The starting design is an antibody Fv that sits against the strands and adjoining loops of an mRNA interferase from the Terrabacteria group. Every structure and outcome here is a prediction, with no affinity measurements behind it.

The target: MDRDFKQYHRGEIYFANLNPAYGCEHGGIRPVLILQNDVGNFYSPTLIVTPATKQADKKPYLPTHVVLSKIPGMKYDGDSLFMLEQLRVIDKHRIRSYAGRLTKAQMEVIDKAVCASLGLSQDSV

The starting design: VH: QVQLVQSGAEVKKPGASVKVSCKASGYTFTFHAINWVRQAPGQGLEWMGEIDPHLGNTYYDEKFQGRVTMTRDTSISTAYMELSRLRSDDTAVYYCARNDFESPLAFAYWGQGTTVTVSS VL: DIQMTQSPSFLSASVGDRVTITCRASQSIGDDLAWYQQKPEKAPKRLIYKASTLASGVPSRFSGSGSGTEFTLTISSLQPEDFATYYCQQTWGDSTTFGQGTKLEIK

The predicted pose of the binder on its target:
């Protein structure tokens, strides 16, 4: 009654409760980018996501880190850091409020980092 | 500038319902959750729940089981909180509140409050 | 639900004093803690979030510390406008909860 779990789309950003965290996992309520395909987003009780943060001075520079600015719908006009090596399955009940959506061009940059993170080649046709 | 403007004071009898409105301005309404917090006279703050205006999804505190309904109308940037089967201990000031991006449950902006009095 | 307990419930102090208010969580909440100031007949005002980050526009005499289960709000030199009730809030769980409050009054 109180939640619509069928309206999540790839490229959307939501706050999600990642607590409790174990060990070196990133916890807290933080923005997550939805990376799961939209068929999965509609039917699955879970989402595949990656966390986002402000561009932090403490985060190492990695090829799986993507820095984006001017994200549509986000009131934060500084840089956001997406950590594609921090991919995670979460239950949809962890999702809280909407925080924005990446453009198609921004998602293309993300997709390259996903492939790097997972050891996949981006062979094109 | 962010503003949350709430509906006026209400007086209700036990067993009735109350619906408080919260009109948002100064930002894009669908990009931030609206939370509801109440405060009984002389008492502390009590979180009731939140609504994500983007999808209309709601998250209620267990204490309000089956009695609270939070809704929104995105066309007029307004959130609503309805509390049913009112009791005398529901007498309180009801606030709507909004996060900012950095702290989704730590409320940066508050409405002025709506006094609801439940008396026979 | 995560219970938040503040101490003291009531505090009497003079202008210029250093004031410390503590908040204890019933389980570890990391740094997911906020502090609010509330004056009579007014909405609460956020002072601190993430345990130690000062909110925009809040005077630097306010500071927060702690992690896990114990947290402290400090006012380094009390001003006349600081007499108010203070609340802590855990923001770790799916349901957020507030402490019972600390009323700070002029001695």
């Amino acid at each position: 009654m109180d939640r619509d779990f069928k309206q999540y789309h790839r490229g959307e950003i939501y706050f999600a409760n990642l607590n409790p965290a174990y060990g070196c996992e990133h916890g807290g309520i933080r923005p997550v980018l939805i990376l799961q395909n939209d068929v999965g987003n509609f039917y699955s009780p879970t989402l595949i996501v990656t966390p986002a943060t402000k561009q932090a001075d403490k985060k190492p520079y990695l090829p799986t880190h993507v820095v984006l600015s001017k994200i549509p719908g986000m009131k934060y006009d500084g840089d956001s850091l997406f950590m594609l090596e921090q991919l995670r399955v979460i239950d949809k009940h962890r999702i809280r409020s909407y925080a924005g959506r990446l453009t198609k061009a921004q998602m293309e940059v993300i997709d390259k980092a996903v492939c790097a993170s997972l050891g996949l080649s981006q062979d094109s046709v | 500038q962010v503003q949350l403007v709430q509906s006026g004071a209400e007086v209700k009898k036990p067993g009735a319902s109350v619906k408080v409105s919260c009109k948002a301005s100064g930002y894009t309404f669908t990009f931030h959750a609206i939370n509801w917090v109440r405060q009984a006279p002389g008492q502390g703050l009590e979180w009731m729940g939140e609504i994500d205006p983007h999808l209309g999804n709601t998250y209620y505190d267990e204490k309000f089981q089956g009695r609270v309904t939070m809704t929104r109308d995105t066309s007029i940037s307004t959130a609503y909180m309805e509390l049913s089967r009112l009791r005398s201990d529901d007498t309180a000031v009801y606030y709507c509140a909004r996060n900012d991006f950095e702290s989704p449950l730590a409320f940066a902006y508050w409405g002025q409050g709506t006094t609801v009095t439940v008396s026979s | 639900d995560i219970q938040m307990t503040q101490s003291p419930s009531f505090l009497s102090a003079s202008v210029g004093d250093r004031v410390t208010i503590t908040c204890r969580a019933s389980q570890s909440i990391g740094d997911d803690l906020a502090w609010y100031q509330q004056k009579p007949e007014k909405a609460p005002k956020r002072l601190i979030y993430k345990a130690s980050t000062l909110a925009s526009g809040v005077p630097s005499r306010f500071s927060g510390s702690g992690s896990g289960t114990e947290f402290t709000l400090t006012i380094s030199s009390l001003q006349p406008e600081d007499f108010a009730t203070y609340y802590c809030q855990q923001t770790w769980g799916d349901s957020t909860t507030f402490g019972q409050g600390t009323k700070l009054e002029i001695k």

Numbering runs sequentially along each chain. Binder residues are marked VH or VL, and all others are the target's.

VH Phe31, VH Asp52 and VH His54 gather around Tyr98, while VH Glu50 forms a salt bridge with Arg96. CDR-H3 covers a hydrophobic patch of Phe15, Ile29, Pro31 and Met74, and the VL loops hydrogen-bond to Asn17 and Asn19.

## Round 1: Two threonines

Is binding impaired by VH T30I/T58G? No, it is predicted to be preserved. VH residue 30 grazes Tyr98 either way, and VH residue 58 trades a glancing contact with Arg3 for one with Met1. Both seem peripheral, and neither substitution is kept.

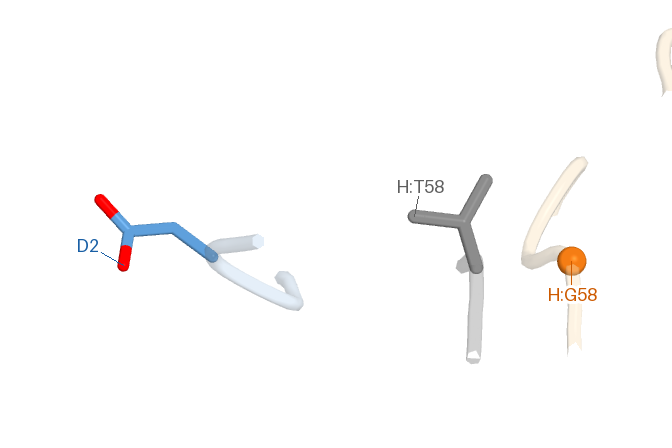
VH T58G near target Asp2, with the old side chain in gray, the new residue in orange and the target in blue. The close-ups each come from a single predicted structure, whose polar contacts are dashed; the text goes by what most predictions agree on, which may be fewer bonds.

## Round 2: Both CDR3 loops

Keep or cut VH P104G/VL D94Y? Cut: predicted binding worsens sharply. VH Pro104 rests on Phe15 and Ile29, and VL Asp94 hydrogen-bonds to Asn17 and Arg96. The variant has no reliable pose, so a looser loop, disrupted polar contacts or both could be responsible.

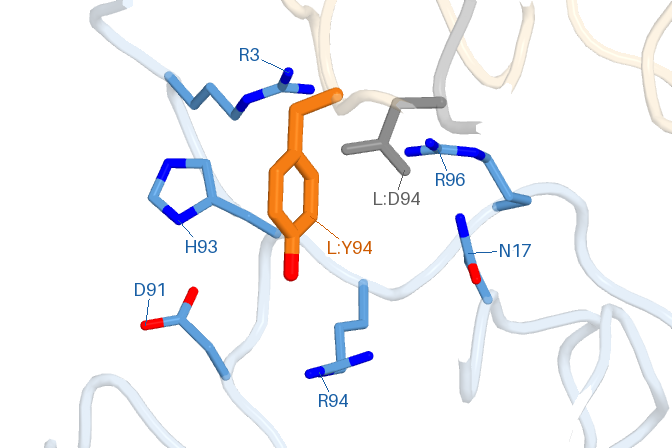
VL D94Y among target residues including Arg3, Asn17 and Arg96.

## Round 3: Aspartates in CDR-H3

How does VH F101D/L105D change binding? It severely erodes predicted binding. VH Phe101 lies against Pro31 and Met74, and VH Leu105 against Ile29. The variant cannot be placed confidently, probably because this greasy patch offers little compensation for burying charge.

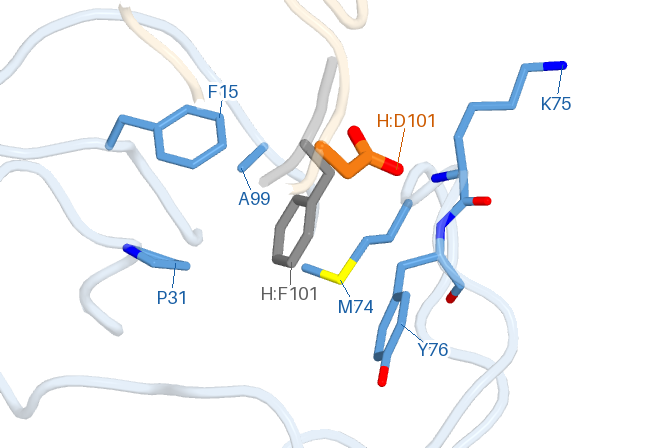
VH F101D laid onto the earlier design's pose, near target Phe15, Pro31 and Met74.

## Round 4: Acid to amide

Does binding get worse or better with VH D100N? Better, the prediction says. VH Asp100 has no consistent target contact, whereas asparagine brushes Phe15. That small touch explains little, but a neutral residue may be easier to accommodate beside the hydrophobic patch. This becomes the best design so far.

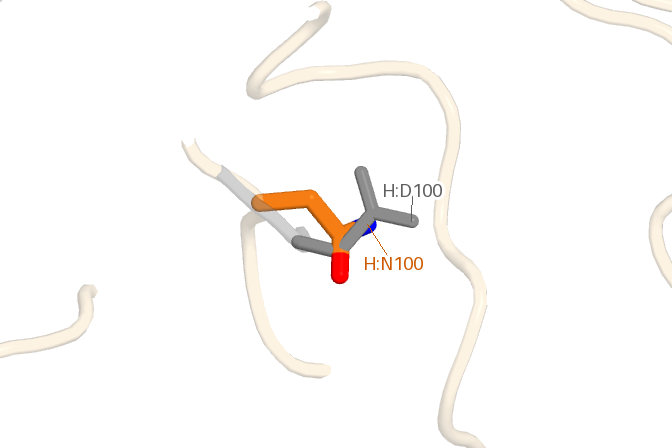
VH D100N, with no target residue close enough to draw.

## Round 5: CDR-H2 and CDR-L3

Is binding impaired by VH D52H/VL G93N? Yes, heavily, in the model. VH Asp52 sits against Ser97 and hydrogen-bonds to the backbone of Tyr98, while VL Gly93 skims Asn17 and Ile29. No dependable pose emerges for the variant. Histidine may not fit the aspartate's niche, though either substitution could be at fault.

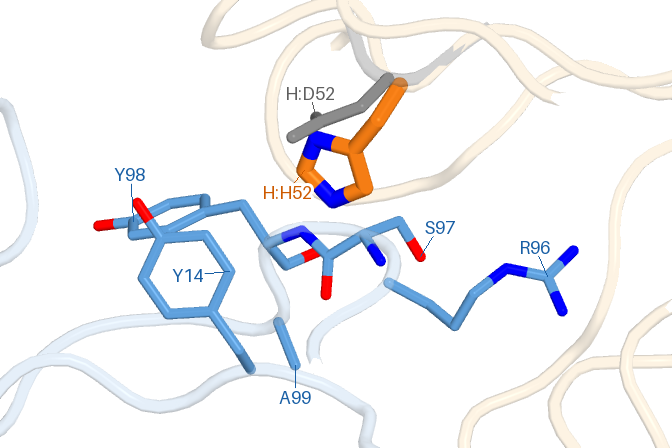
VH D52H laid onto the earlier design's pose, near target Arg96, Ser97 and Tyr98.

## Round 6: Glutamine in CDR-L2

What's the call on VL A55Q? Cut: computed binding worsens. Neither alanine nor glutamine makes steady contact with the target. Elsewhere, VL Trp92 loses its packing against Pro20, but the contacts give no direct explanation.

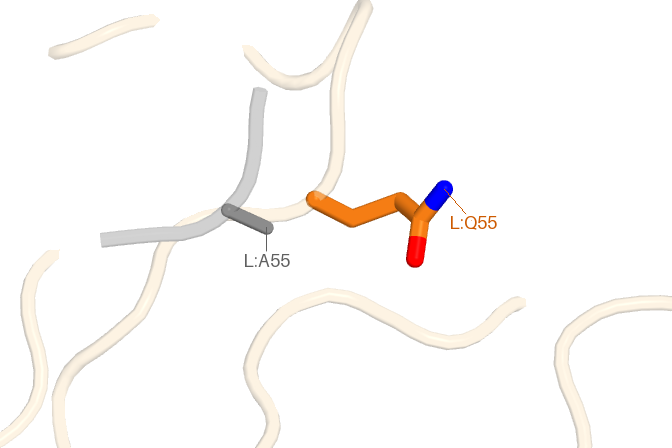
VL A55Q, with no target residue within drawing range.

## Round 7: Histidine to isoleucine

What does VH H54I do to binding? It greatly weakens predicted binding. VH His54 leans on Tyr98, and with isoleucine there is no convincing pose. A branched hydrophobic side chain may be a poor stand-in for a flat, polar ring.

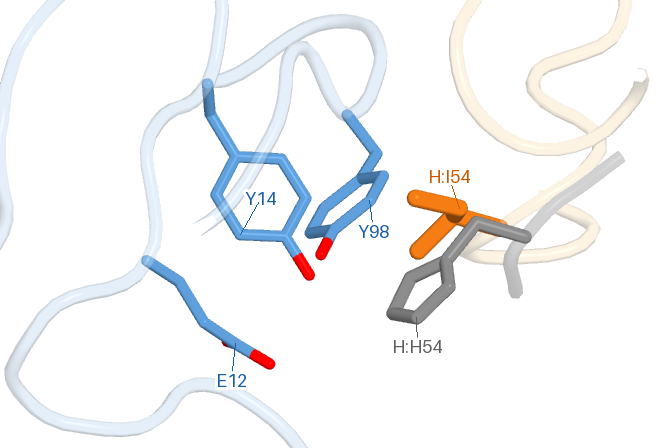
VH H54I laid onto the earlier design's pose, beside target Glu12, Tyr14 and Tyr98.

## Round 8: Histidine to glutamine

Is binding worse or better with VH H54Q? Far worse, by prediction, and again the pose is uncertain. Glutamine offers polarity but no ring to lay against Tyr98. Together with the isoleucine result, this suggests that histidine's shape matters.

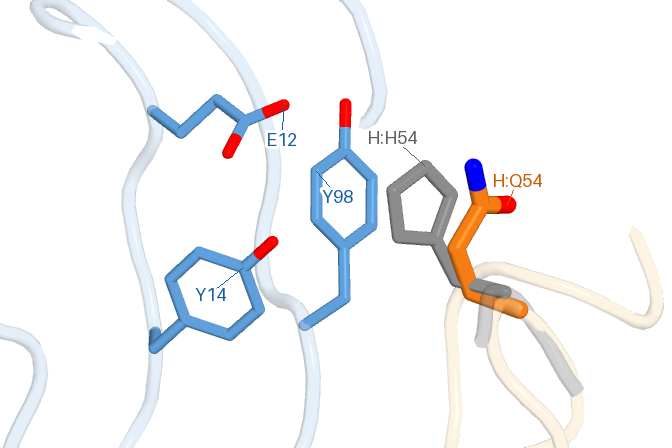
VH H54Q beside target Glu12, Tyr14 and Tyr98.

## Round 9: A pair in VL

Does VL A55Q/G93D impair binding? Not at all: predicted binding is enhanced. VL Gln55 still has no steady contact, while VL Asp93 keeps glycine's light touches on Asn17 and Ile29 and adds Asn19. Elsewhere, VL Asp32 gains a salt bridge with Arg30, VH Phe101 reaches Ala99, and VL Trp92 swaps Pro20 for Gly27.

Since VL A55Q alone is unfavorable, the gain points to VL G93D, perhaps through a shift in how the loops sit. Both substitutions join the best design so far.

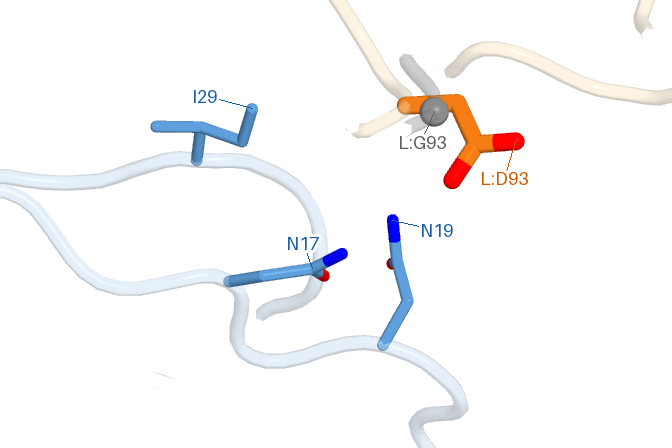
VL G93D near target Asn17, Asn19 and Ile29.

## Round 10: A glycine and a charge reversal

Keep or cut VH A33G/VL K50E? Keep: modelled binding improves. VL Lys50 holds a positive charge near Arg30, whereas glutamate removes that pairing and just reaches Gln55. VH Gly33 retains alanine's slight contact with Ser97 and also grazes Tyr98. Relief of repulsion is a plausible cause, but the two effects cannot be separated. Both substitutions carry forward.

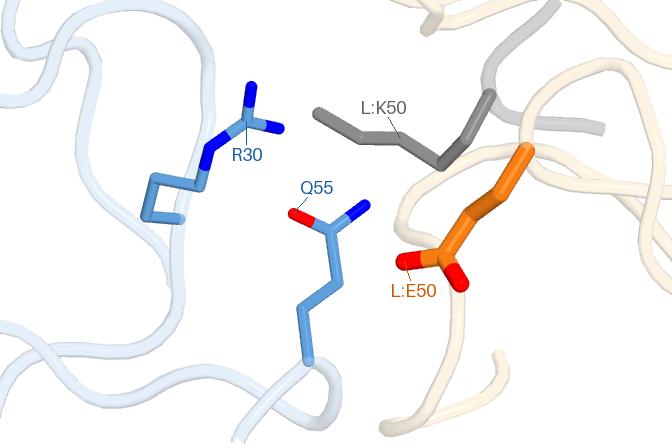
VL K50E with target Arg30 and Gln55.

## Round 11: Two aspartates

How does VH D52F/VL D94S change binding? It is predicted to erode binding drastically. VH Asp52 hydrogen-bonds to the backbone of Tyr98, and VL Asp94 now has a salt bridge with Arg96 alongside its bond to Asn17. The variant yields no trustworthy pose. Phenylalanine cannot offer that hydrogen bond, nor serine that charge, and either loss could matter.

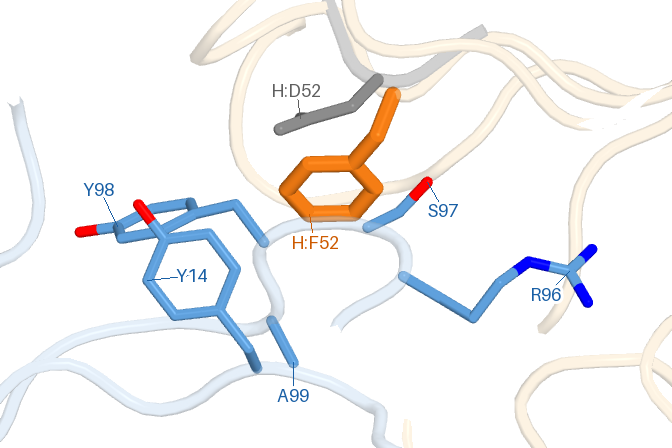
VH D52F laid onto the earlier design's pose, near target Tyr14, Ser97 and Tyr98.

## Round 12: CDR-H1 and CDR-H2

Does binding get worse or better with VH F31N/L55Y? Worse, the model suggests. VH Phe31 spans Pro72, Gly73, Tyr98 and Gly100, while asparagine holds only Gly73, bonding to its backbone. VH Tyr55 adds hydrogen bonds to Gln7 and Tyr14 but gives up leucine's packing with Tyr8. VH His54 also loses Tyr14, and VH Asn57 its bond to Asp4. The new hydrogen bonds apparently do not repay these losses.

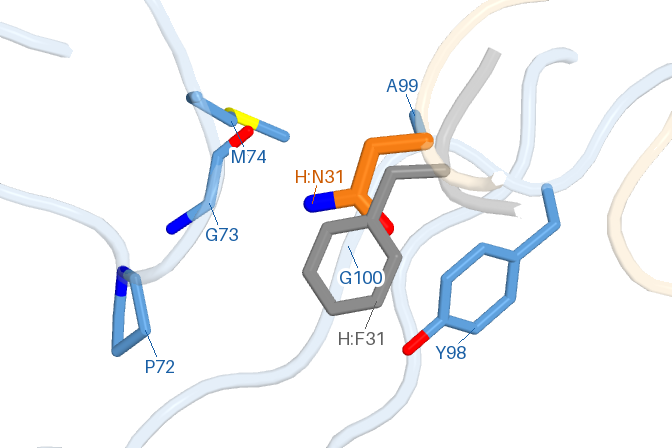
VH F31N among target Pro72, Gly73, Tyr98 and Gly100.

## Round 13: Tyrosine and isoleucine

Is binding impaired by VH F31Y/L105I? No, it is expected to hold about level. VH Tyr31 covers the same residues as phenylalanine, suggesting that either ring serves. VH Ile105 still brushes Ile29 but drops a faint contact with Arg96. The best design so far stands.

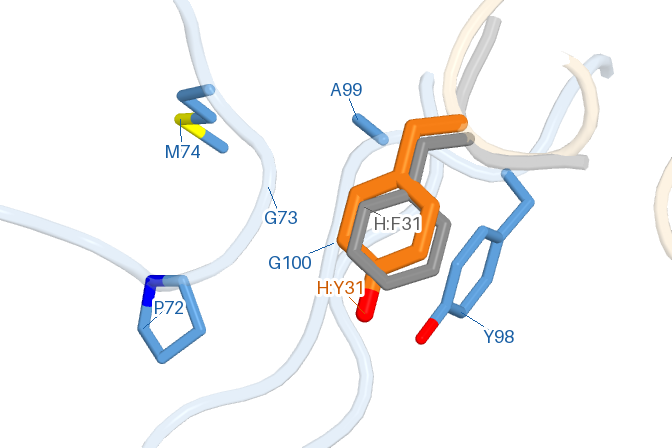
VH F31Y among target Pro72, Gly73, Tyr98 and Gly100.

## Round 14: Threonine in CDR-L1

Is VL D31T a keep, a cut or neither? Neither: predicted binding is essentially flat. VL Asp31 only skims Gln55, and threonine makes no lasting contact, so little seems to be at stake. The aspartate stays.

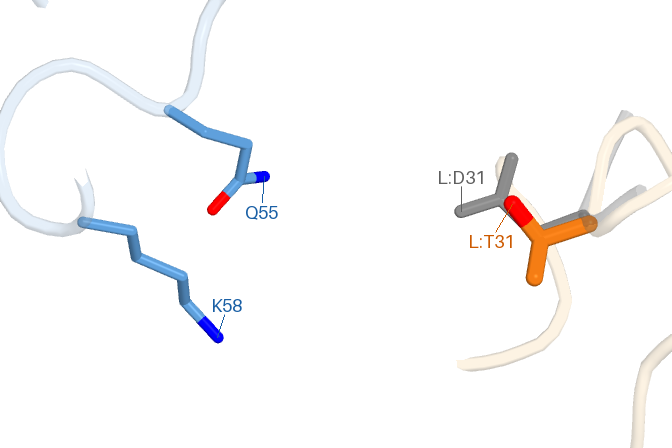
VL D31T near target Gln55 and Lys58.

## Round 15: Tryptophan to asparagine

What does VL W92N do to binding? It leaves computed binding much as it is. VL Trp92's packing against Asn19, Gly27 and Gly28 goes, as does VH His54's against Tyr14. However, asparagine keeps the backbone hydrogen bond to Asn19 and adds another bond to it, while VL Asp93 gains one to Asn17. Polar contacts may offset the lost packing here. The substitution is not carried forward.

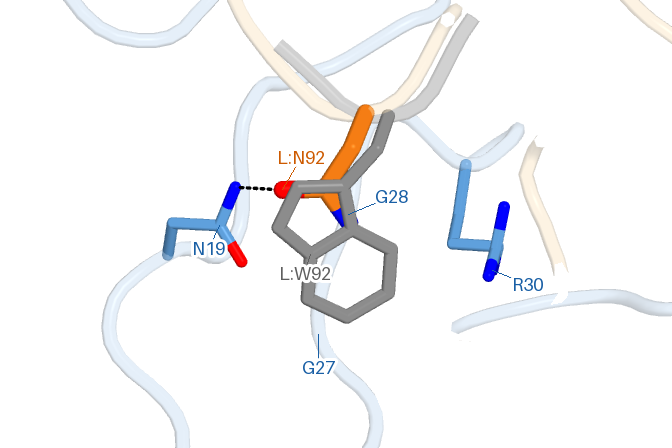
VL W92N near target Asn19, Gly27, Gly28 and Arg30.

## What this target wants

The best design overall comes from round 10 and combines VH A33G/D100N with VL K50E/A55Q/G93D. It is predicted to bind far better than the start, with moderate confidence in the modelled interface.

Its sequence: VH: QVQLVQSGAEVKKPGASVKVSCKASGYTFTFHGINWVRQAPGQGLEWMGEIDPHLGNTYYDEKFQGRVTMTRDTSISTAYMELSRLRSDDTAVYYCARNNFESPLAFAYWGQGTTVTVSS VL: DIQMTQSPSFLSASVGDRVTITCRASQSIGDDLAWYQQKPEKAPKRLIYEASTLQSGVPSRFSGSGSGTEFTLTISSLQPEDFATYYCQQTWDDSTTFGQGTKLEIK

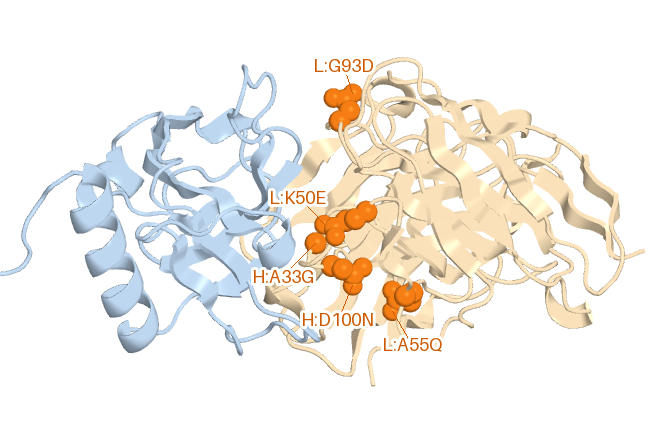
The final complex, with the target in pale blue, the binder in pale orange and side chains that differ from the start as orange spheres.

Around Tyr98, the predictions favor an aromatic ring at VH 31, histidine at VH 54 and a small hydrogen-bonding aspartate at VH 52, with VH Leu55 packing nearby. Over the hydrophobic patch, they favor VH Phe101, VH Pro104, an aliphatic residue at VH 105 and neutral asparagine at VH 100.

Acidic residues appear to suit the target's arginines: VH Glu50 and VL Asp94 pair with Arg96, and VL Asp32 with Arg30. Beside Asn17 and Asn19, aspartate is favored at VL 93, while VL 92 accepts tryptophan or asparagine.

The predictions argue against charge on the hydrophobic patch, lysine near Arg30, bulky rings at VH 52 and replacing VH His54. Only the last of these rests on single substitutions, and the others are inferred from pairs.